The starting design was a 63-residue minibinder with three helices, set against a polyketide cyclase / dehydrase and lipid transport protein from Actinomycetes.

Target sequence: MKTVEFSTTTILSAAPEEVVEHLSDPANHVGLSPLVVAVRDIRRTPDEVRFTAVERFRFGPLRRDNVIEASMRLGARTVSGDVVSPGGVRLDYEFRIEAVAEGTRLVDHYRLSAPFGVLRFAVGQAKKVQVARGRELARRFSSTR

Starting binder sequence: SAEAERQLLDFLLAENGDVPITDEAMRETRELVRRVVAMHDRRDAGEPVDESVLDEVYIGEGN

Modelled complex:
């Protein structure tokens, strides 16, 4: 079992509170993580939101929609949580949101844990997700101006 | 390496769950696993790689 951490940074034209509000709703993650096709069973407590995500999975001829359990915890300028895949890849994620002159600086941080042969593959996929998420957020917020 | 291939295949079968896999699909999956691991091994060795093999896969493991 090995662990790696990595981040992307995106500048968004929206105010920091708009970005926090958007990311804090699990339903807004449909299409934001480009493989998430549905979110359901949202359960809220004072400290945490738990929800079910349906993620599209394809590896050559292996194709299905996976049902995964996710958590989300909200800070003043953070949205963080964890996801465990059916195959046991563990993700701890954190969105850090900072005010800047252009609007918002979003740091999209991942910590992944998996066996070595899986980890290299999972890291590659995760980095594509982070890039796609930054692009989609930029698109969503440019449309609302 | 053979260990990395086994680890990746075990992961993919766990992700696939109890959905049946034809013999042909299993052969295709094993071959794709070998290609992905070979690409990763080449990259780790500092060799040029063609990552187009990854165009055939997408998994939301990083969500």
């Amino acid at each position: 079992m090995k662990t790696v951490e990595f981040s992307t940074t995106t500048i968004l034209s929206a105010a920091p509170e708009e970005v926090v509000e958007h990311l804090s709703d699990p339903a807004n993650h449909v299409g934001l993580s480009p493989l998430v096709v549905a979110v359901r069973d949202i359960r809220r407590t004072p400290d945490e939101v738990r929800f079910t995500a349906v993620e599209r999975f394809r590896f050559g001829p292996l194709r299905r929609d996976n049902v995964i359990e996710a958590s989300m915890r909200l800070g003043a300028r953070t949205v963080s949580g964890d996801v465990v895949s059916p195959g046991g890849v563990r993700l701890d994620y954190e969105f850090r949101i900072e005010a800047v002159a252009e609007g918002t600086r979003l740091v999209d941080h991942y910590r992944l844990s998996a066996p070595f042969g899986v980890l290299r593959f999972a890291v590659g996929q995760a980095k594509k997700v982070q890039v796609a998420r930054g692009r989609e957020l930029a698109r969503r917020f440019s449309s609302t101006r | 390496s053979a260990e990395a291939e086994r680890q990746l295949l075990d992961f993919l079968l766990a992700e696939n769950g109890d959905v049946p896999i034809t013999d042909e699909a299993m052969r295709e999956t094993r071959e794709l696993v070998r290609r992905v691991v070979a690409m990763h091994d080449r990259r780790d060795a500092g060799e040029p790689v063609d990552e187009s093999v990854l165009d055939e896969v997408y998994i939301g493991e990083g969500n």

All structures here came from modelling, and every effect on binding was predicted from them rather than measured.

Binder helices 1 and 2 gathered hydrophobic side chains around F57 and F59, on a target strand, and F121, on a target helix. Binder D41 and D44 formed salt bridges with target R120, while the end of helix 3 and the following loop made backbone hydrogen bonds with target R58 and G60. Each design below was built on the best one so far, called the template.

The first design combined F11Y and D44E, and computed binding stayed about level. In helix 1, the tyrosine kept the phenylalanine's contacts with target G87, V89 and V118 and also reached F121. In helix 2, the glutamate preserved the salt bridge to target R120. Both mutations conserved the original chemistry, and neither was carried forward.

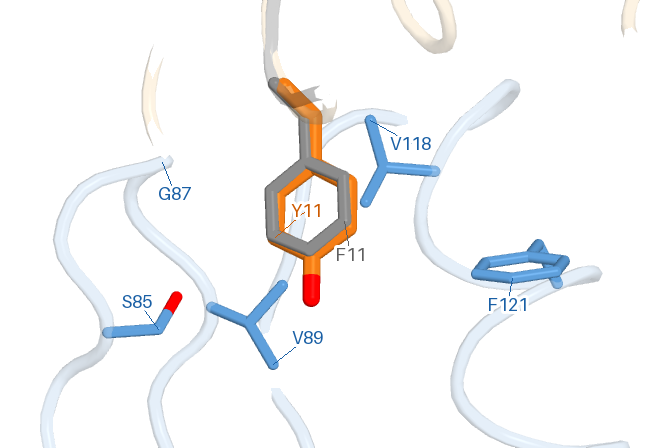
F11Y, with the old side chain in gray, the new one in orange, and target G87, V89, V118 and F121 in blue. Throughout, dashed lines are the polar contacts of just the one model drawn; only those that persist from model to model count as bonds in the text.

L32F, V36R and E61I together were predicted to weaken binding. Binder L32 and V36 had rested against target F59, but their replacements met target F121 instead, and binder V33 also left F59. The isoleucine at loop position 61 found no stable partner. The withdrawal of helix 2 from target F59 was a plausible cause, and the template stayed as it was.

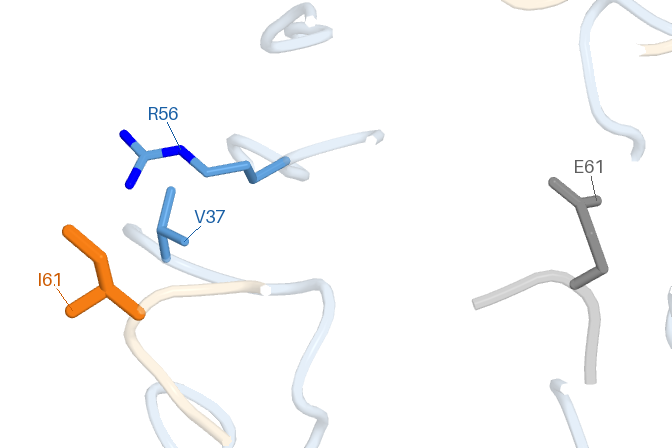
E61I near target V37 and R56, with the old binder laid onto the new pose.

With E15L and E56K, the modelled interaction was essentially unchanged. The leucine in helix 1 still lay against target F57 and P86 but gave up the glutamate's hydrogen bonds to target N66, S85 and G87. Binder K56 kept the backbone bond to target G60 and added one to R58. Those E15 hydrogen bonds thus appeared dispensable, although the starting design remained the template.

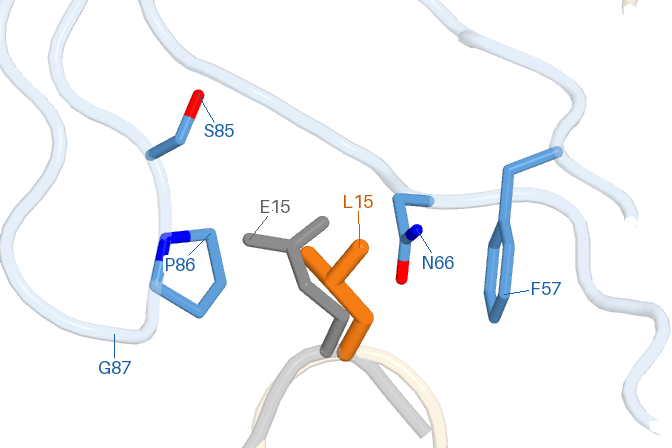
E15L beside target F57, N66, S85, P86 and G87.

The design with N16D, V33S and R43K gave a weaker modelled interaction and was set aside. Binder position 16 lost its backbone hydrogen bond to target R64, the serine put a polar group against target F59, and the lysine lost the arginine's faint contact with target R120. The whole binder also shifted, which made the loss hard to assign to any one mutation.

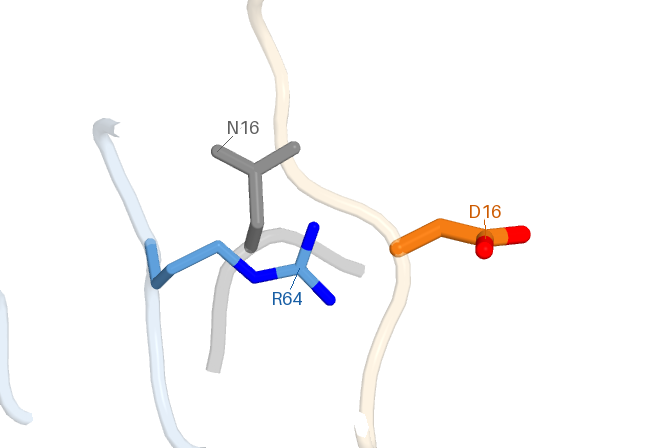
N16D near target R64, with the old binder superimposed on the new pose.

L12V and Y58E were predicted to strengthen binding. The smaller valine in helix 1 held on to target F59 but no longer reached F57. In the loop after helix 3, the glutamate kept the tyrosine's contacts with target L35 and R58, including the backbone pairing, and added a salt bridge to that arginine. The charge match may have helped, though the mutations were not tested separately. This design became the template.

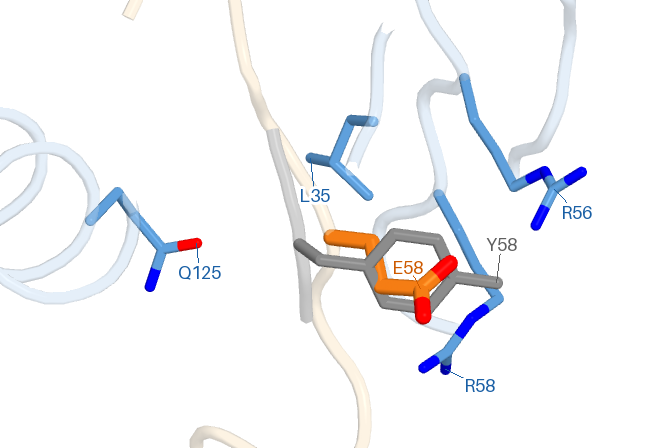
Y58E among target L35, R56, R58 and Q125.

Q7L, L32I and R43D left computed binding about where it was and were not kept. Binder L7 traded the glutamine's contact with target P115 and hydrogen bond to G117 for packing against F116 and G117, while binder I32 stayed on target F59. The new D43 formed a salt bridge to target R120 as binder D41 lost its own, suggesting that one carboxylate could stand in for another.

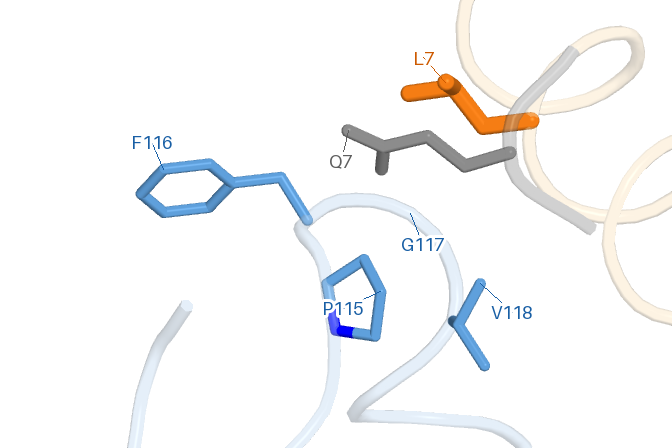
Q7L next to target P115, F116, G117 and V118.

When G17L and L54K were introduced, the modelled interface deteriorated. The new loop leucine leaned on target R64, but binder E15 lost its contacts with target F57 and N66. In helix 3, L54 had touched target F121, whereas the lysine only grazed target K128, a like charge. Other designs lost that F121 contact at no evident cost, so the added charge or the loss of a flexible glycine seemed likelier causes. The template was retained.

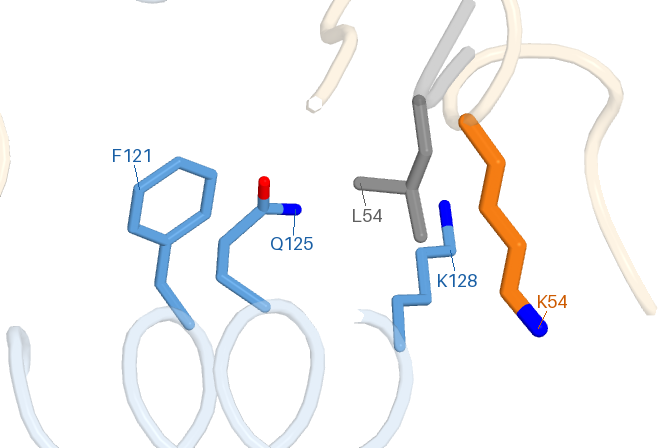
L54K with target F121, Q125 and K128.

With L8Y and D41M, computed binding went down sharply. Binder L8 had sat against target F121; the bulkier tyrosine touched both F59 and F121, and its helix 1 neighbours Q7 and F11 lost contacts. The methionine could not replace the salt bridge from binder D41 to target R120. Crowding under helix 1 and the missing charge may both have contributed, and both mutations were dropped.

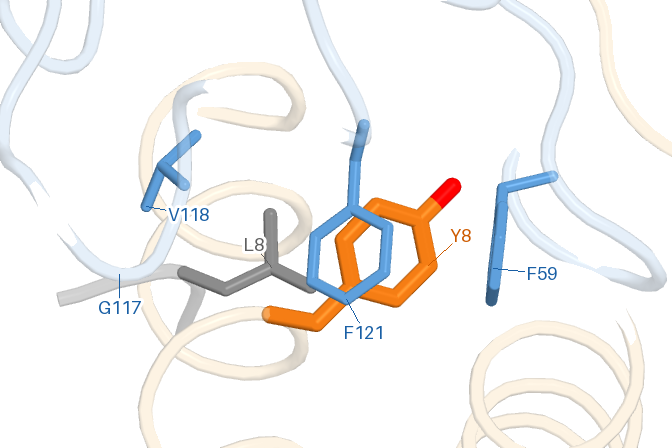
L8Y among target F59, G117, V118 and F121.

V57W and E61F made little difference to predicted binding. In the binder's C-terminal loop, the tryptophan met target F59 and F121 just as the valine had. The phenylalanine exchanged a backbone hydrogen bond to target E55 for contact with V89, A122 and Q125. The extra aromatic surface brought no net benefit in this pairing, and the template did not change.

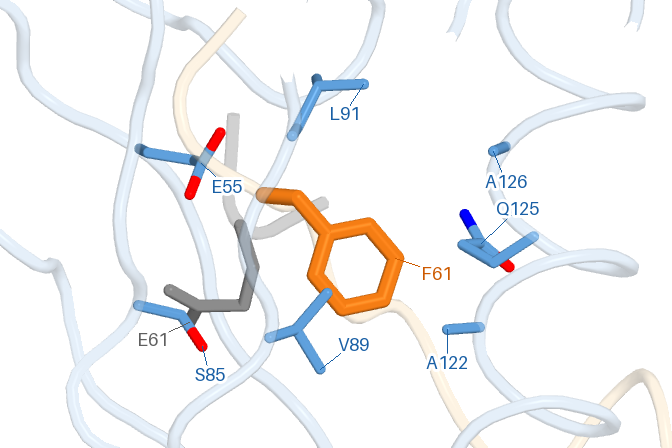
E61F near target E55, V89, L91, A122 and Q125.

For D18L with D41E, the modelled interaction got weaker. Binder D18, in the loop after helix 1, had been at the edge of target R64, and the leucine made no lasting contact. Glutamate at binder position 41 kept the charge but lost the salt bridge to target R120, which suggested that side-chain length mattered there too. Neither mutation was adopted.

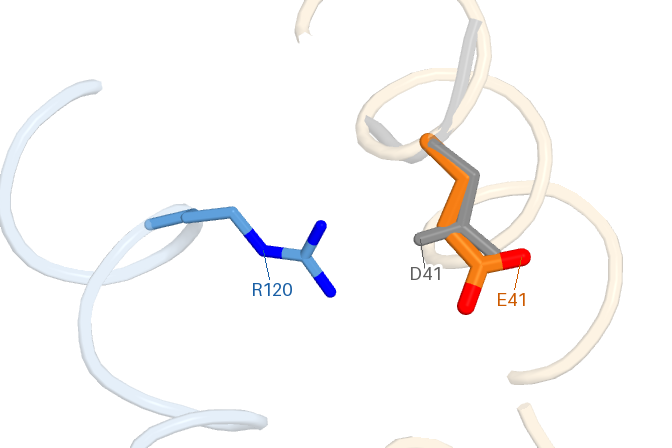
D41E beside target R120.

With N16F and V36I, the modelled interface improved. Binder N16 had touched target L62 and made a backbone hydrogen bond to R64; the phenylalanine spread across target F57, R58, F59, L62, R63 and R64. In helix 2, the isoleucine reached target F59 and F121, where the valine had only brushed F121. Binder D18 also gained a salt bridge to target R64. Both larger side chains probably filled spare room over nonpolar surface, and both entered the template.

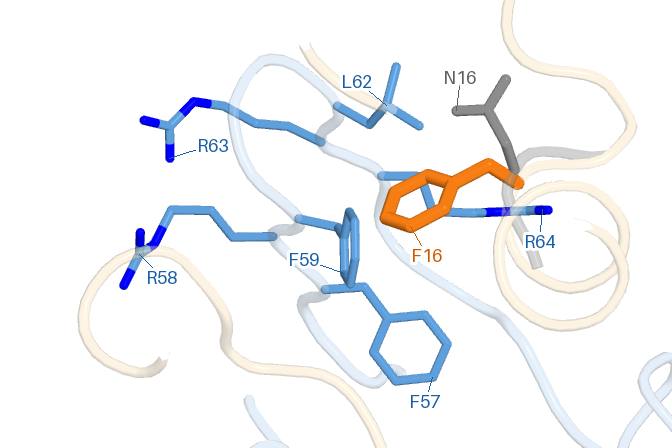
N16F against target F57, R58, F59, L62, R63 and R64.

The combination of I36F, D41F and E58Q was predicted to weaken binding and was not kept. Binder F36 touched target F121 but lost F59, and binder F41 gave up the salt bridge to target R120 without finding another partner. The glutamine kept the backbone pairing with target R58 and reached P34 and L35. Those additions apparently failed to offset the losses along helix 2.

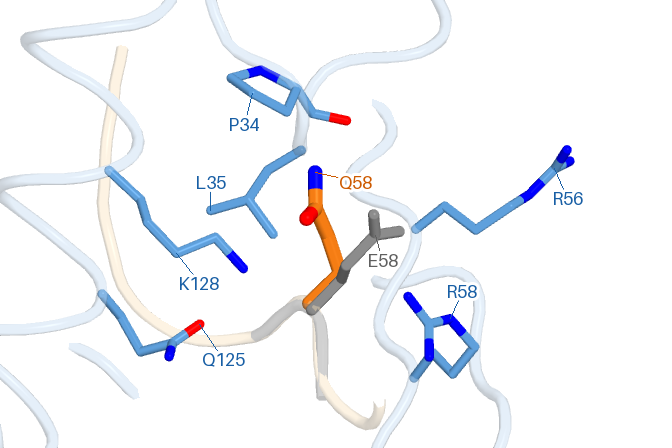
E58Q near target P34, L35, R56 and R58.

F11I, V33Y and D44M made the modelled interaction much weaker. The isoleucine retained target G87 and V118 but fell short of V89 and F121, which the aromatic ring had covered. The tyrosine scarcely met target F59, where the valine had fitted, and the methionine removed a salt bridge to target R120. With each mutation giving something up, no single one could be blamed. The template stood.

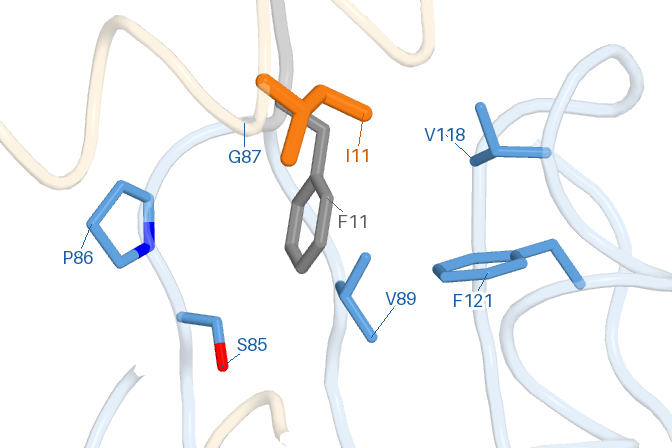
F11I among target G87, V89, V118 and F121.

After F11Y, L32M and V57L, the modelled interface was about as good as the template's, which remained in place. Binder Y11 reproduced the contacts of F11, M32 stayed on target F59 and extended to G60, and binder L57 still spanned target F59 and F121. These positions seemed to accept side chains of similar character.

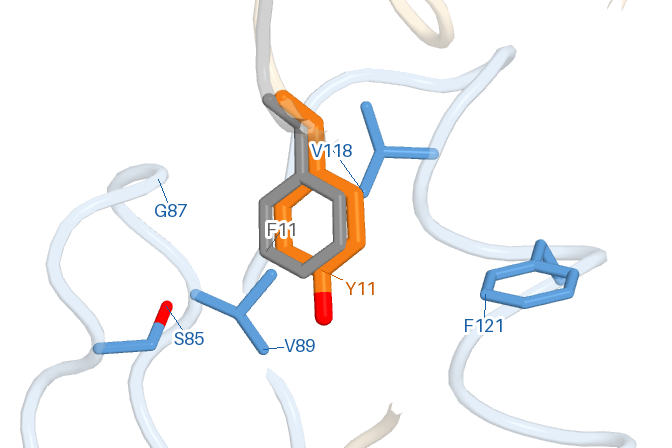
F11Y beside target G87, V89, V118 and F121.

I59E and G60V, adjacent in the C-terminal loop, sent computed binding down. Binder I59 had nestled against target F57 and F121, with a backbone hydrogen bond to Q125. The glutamate lay against target L35 and V129 instead, and the new valine took over the aromatic contacts. A charge was probably unwelcome in that hydrophobic site, and losing the glycine may have strained the loop. The pair was discarded.

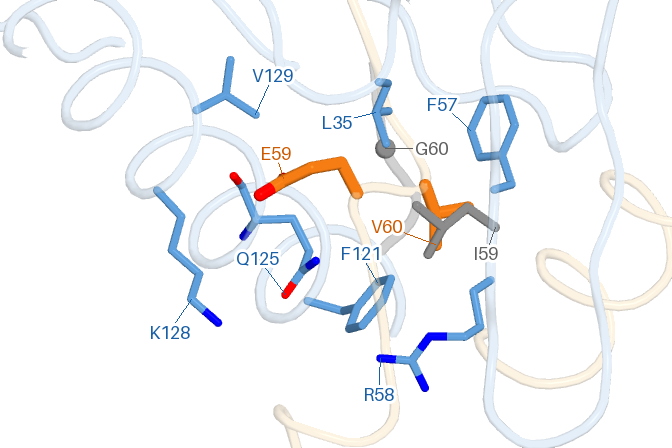
I59E and G60V with target L35, F57, F121, Q125 and V129.

Q7E and L32V were predicted to leave binding much the same. Glutamate, close to glutamine in shape, kept the contact with target P115 and the hydrogen bond to the G117 backbone. The shorter valine still reached target F59. The template was again unchanged.

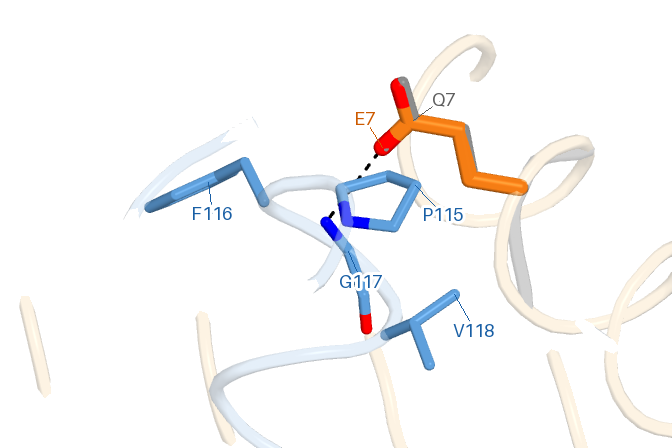
Q7E next to target P115, F116, G117 and V118.

With E15M, D44E and E61F, computed binding went up. The methionine replaced hydrogen bonds to target S85 and G87 with packing against F57, S85 and P86. Binder E44 kept the salt bridge to target R120 and also lay along that residue, and binder F61 added target A122 to the existing V89 and L91 contacts. D44E and E61F had each appeared in a design with no net change, so the gain may have depended on M15, the combination or the newer template. All three were carried forward.

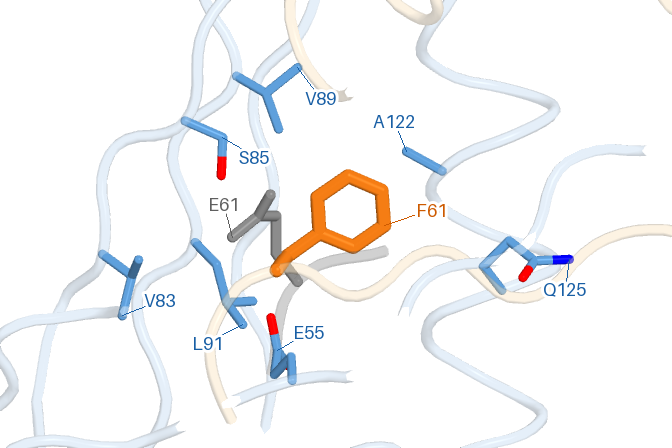
E61F among target V83, V89, L91, A122 and Q125.

A25I and V57Q produced no appreciable change in the modelled interaction. In helix 2, the isoleucine added target L62 to the alanine's contact with P61. The glutamine stayed against target F59 and F121, and hydrogen-bonded to target G60 and, through its backbone, Q125 and K128. Binder D55 and E56 meanwhile lost backbone bonds to target R58 and G60, perhaps cancelling the gains. Neither mutation was kept.

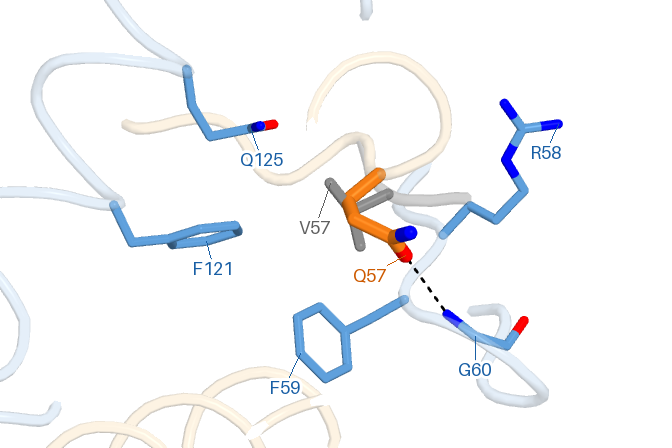
V57Q near target R58, F59, G60, F121 and Q125.

The best design of the series carried L12V, E15M, N16F, V36I, D44E, Y58E and E61F. It was predicted to bind far more strongly than the starting design, and its interface was modelled with confidence.

Best binder sequence: SAEAERQLLDFVLAMFGDVPITDEAMRETRELVRRIVAMHDRREAGEPVDESVLDEVEIGFGN

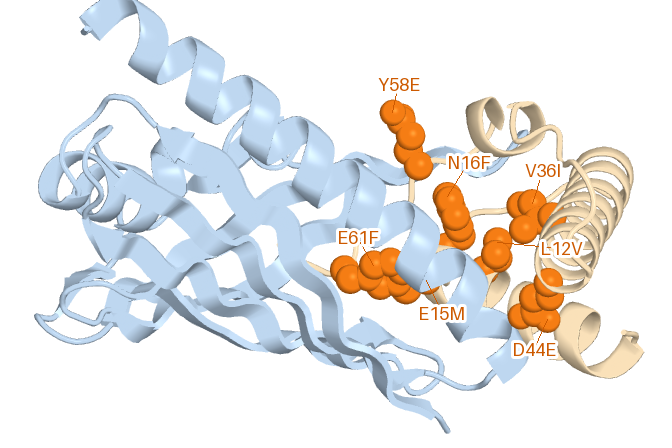
The whole final complex, with the target in pale blue, the binder in pale orange and the side chains that differ from the start as orange spheres.

Overall, the predictions favored a close-fitting hydrophobic cover over target F57, F59 and F121. On binder helix 1, that meant leucine at 8, an aromatic ring at 11, valine at 12, methionine at 15 and phenylalanine at 16. Helix 2 did best with aliphatic side chains at 32, 33 and 36, and the C-terminal loop with isoleucine at 59 next to glycine at 60, followed by F61 on target V89, L91 and A122. Around this core, the predictions favored acidic binder residues facing target arginines: aspartate at 41 and either acid at 44 for R120, and glutamate at 58, with its backbone pairing intact, for R58. Binder positions 7, 32 and 57 tolerated several side chains.

Because mutations always came in groups, these preferences were inferences from combinations. The designs with weaker predicted binding included those that put bulky aromatics at binder positions 8, 32, 33 or 36, placed polar or charged residues at 33, 36, 54 or 59, replaced the loop glycines at 17 or 60, or gave up a salt bridge to target R120 without supplying another.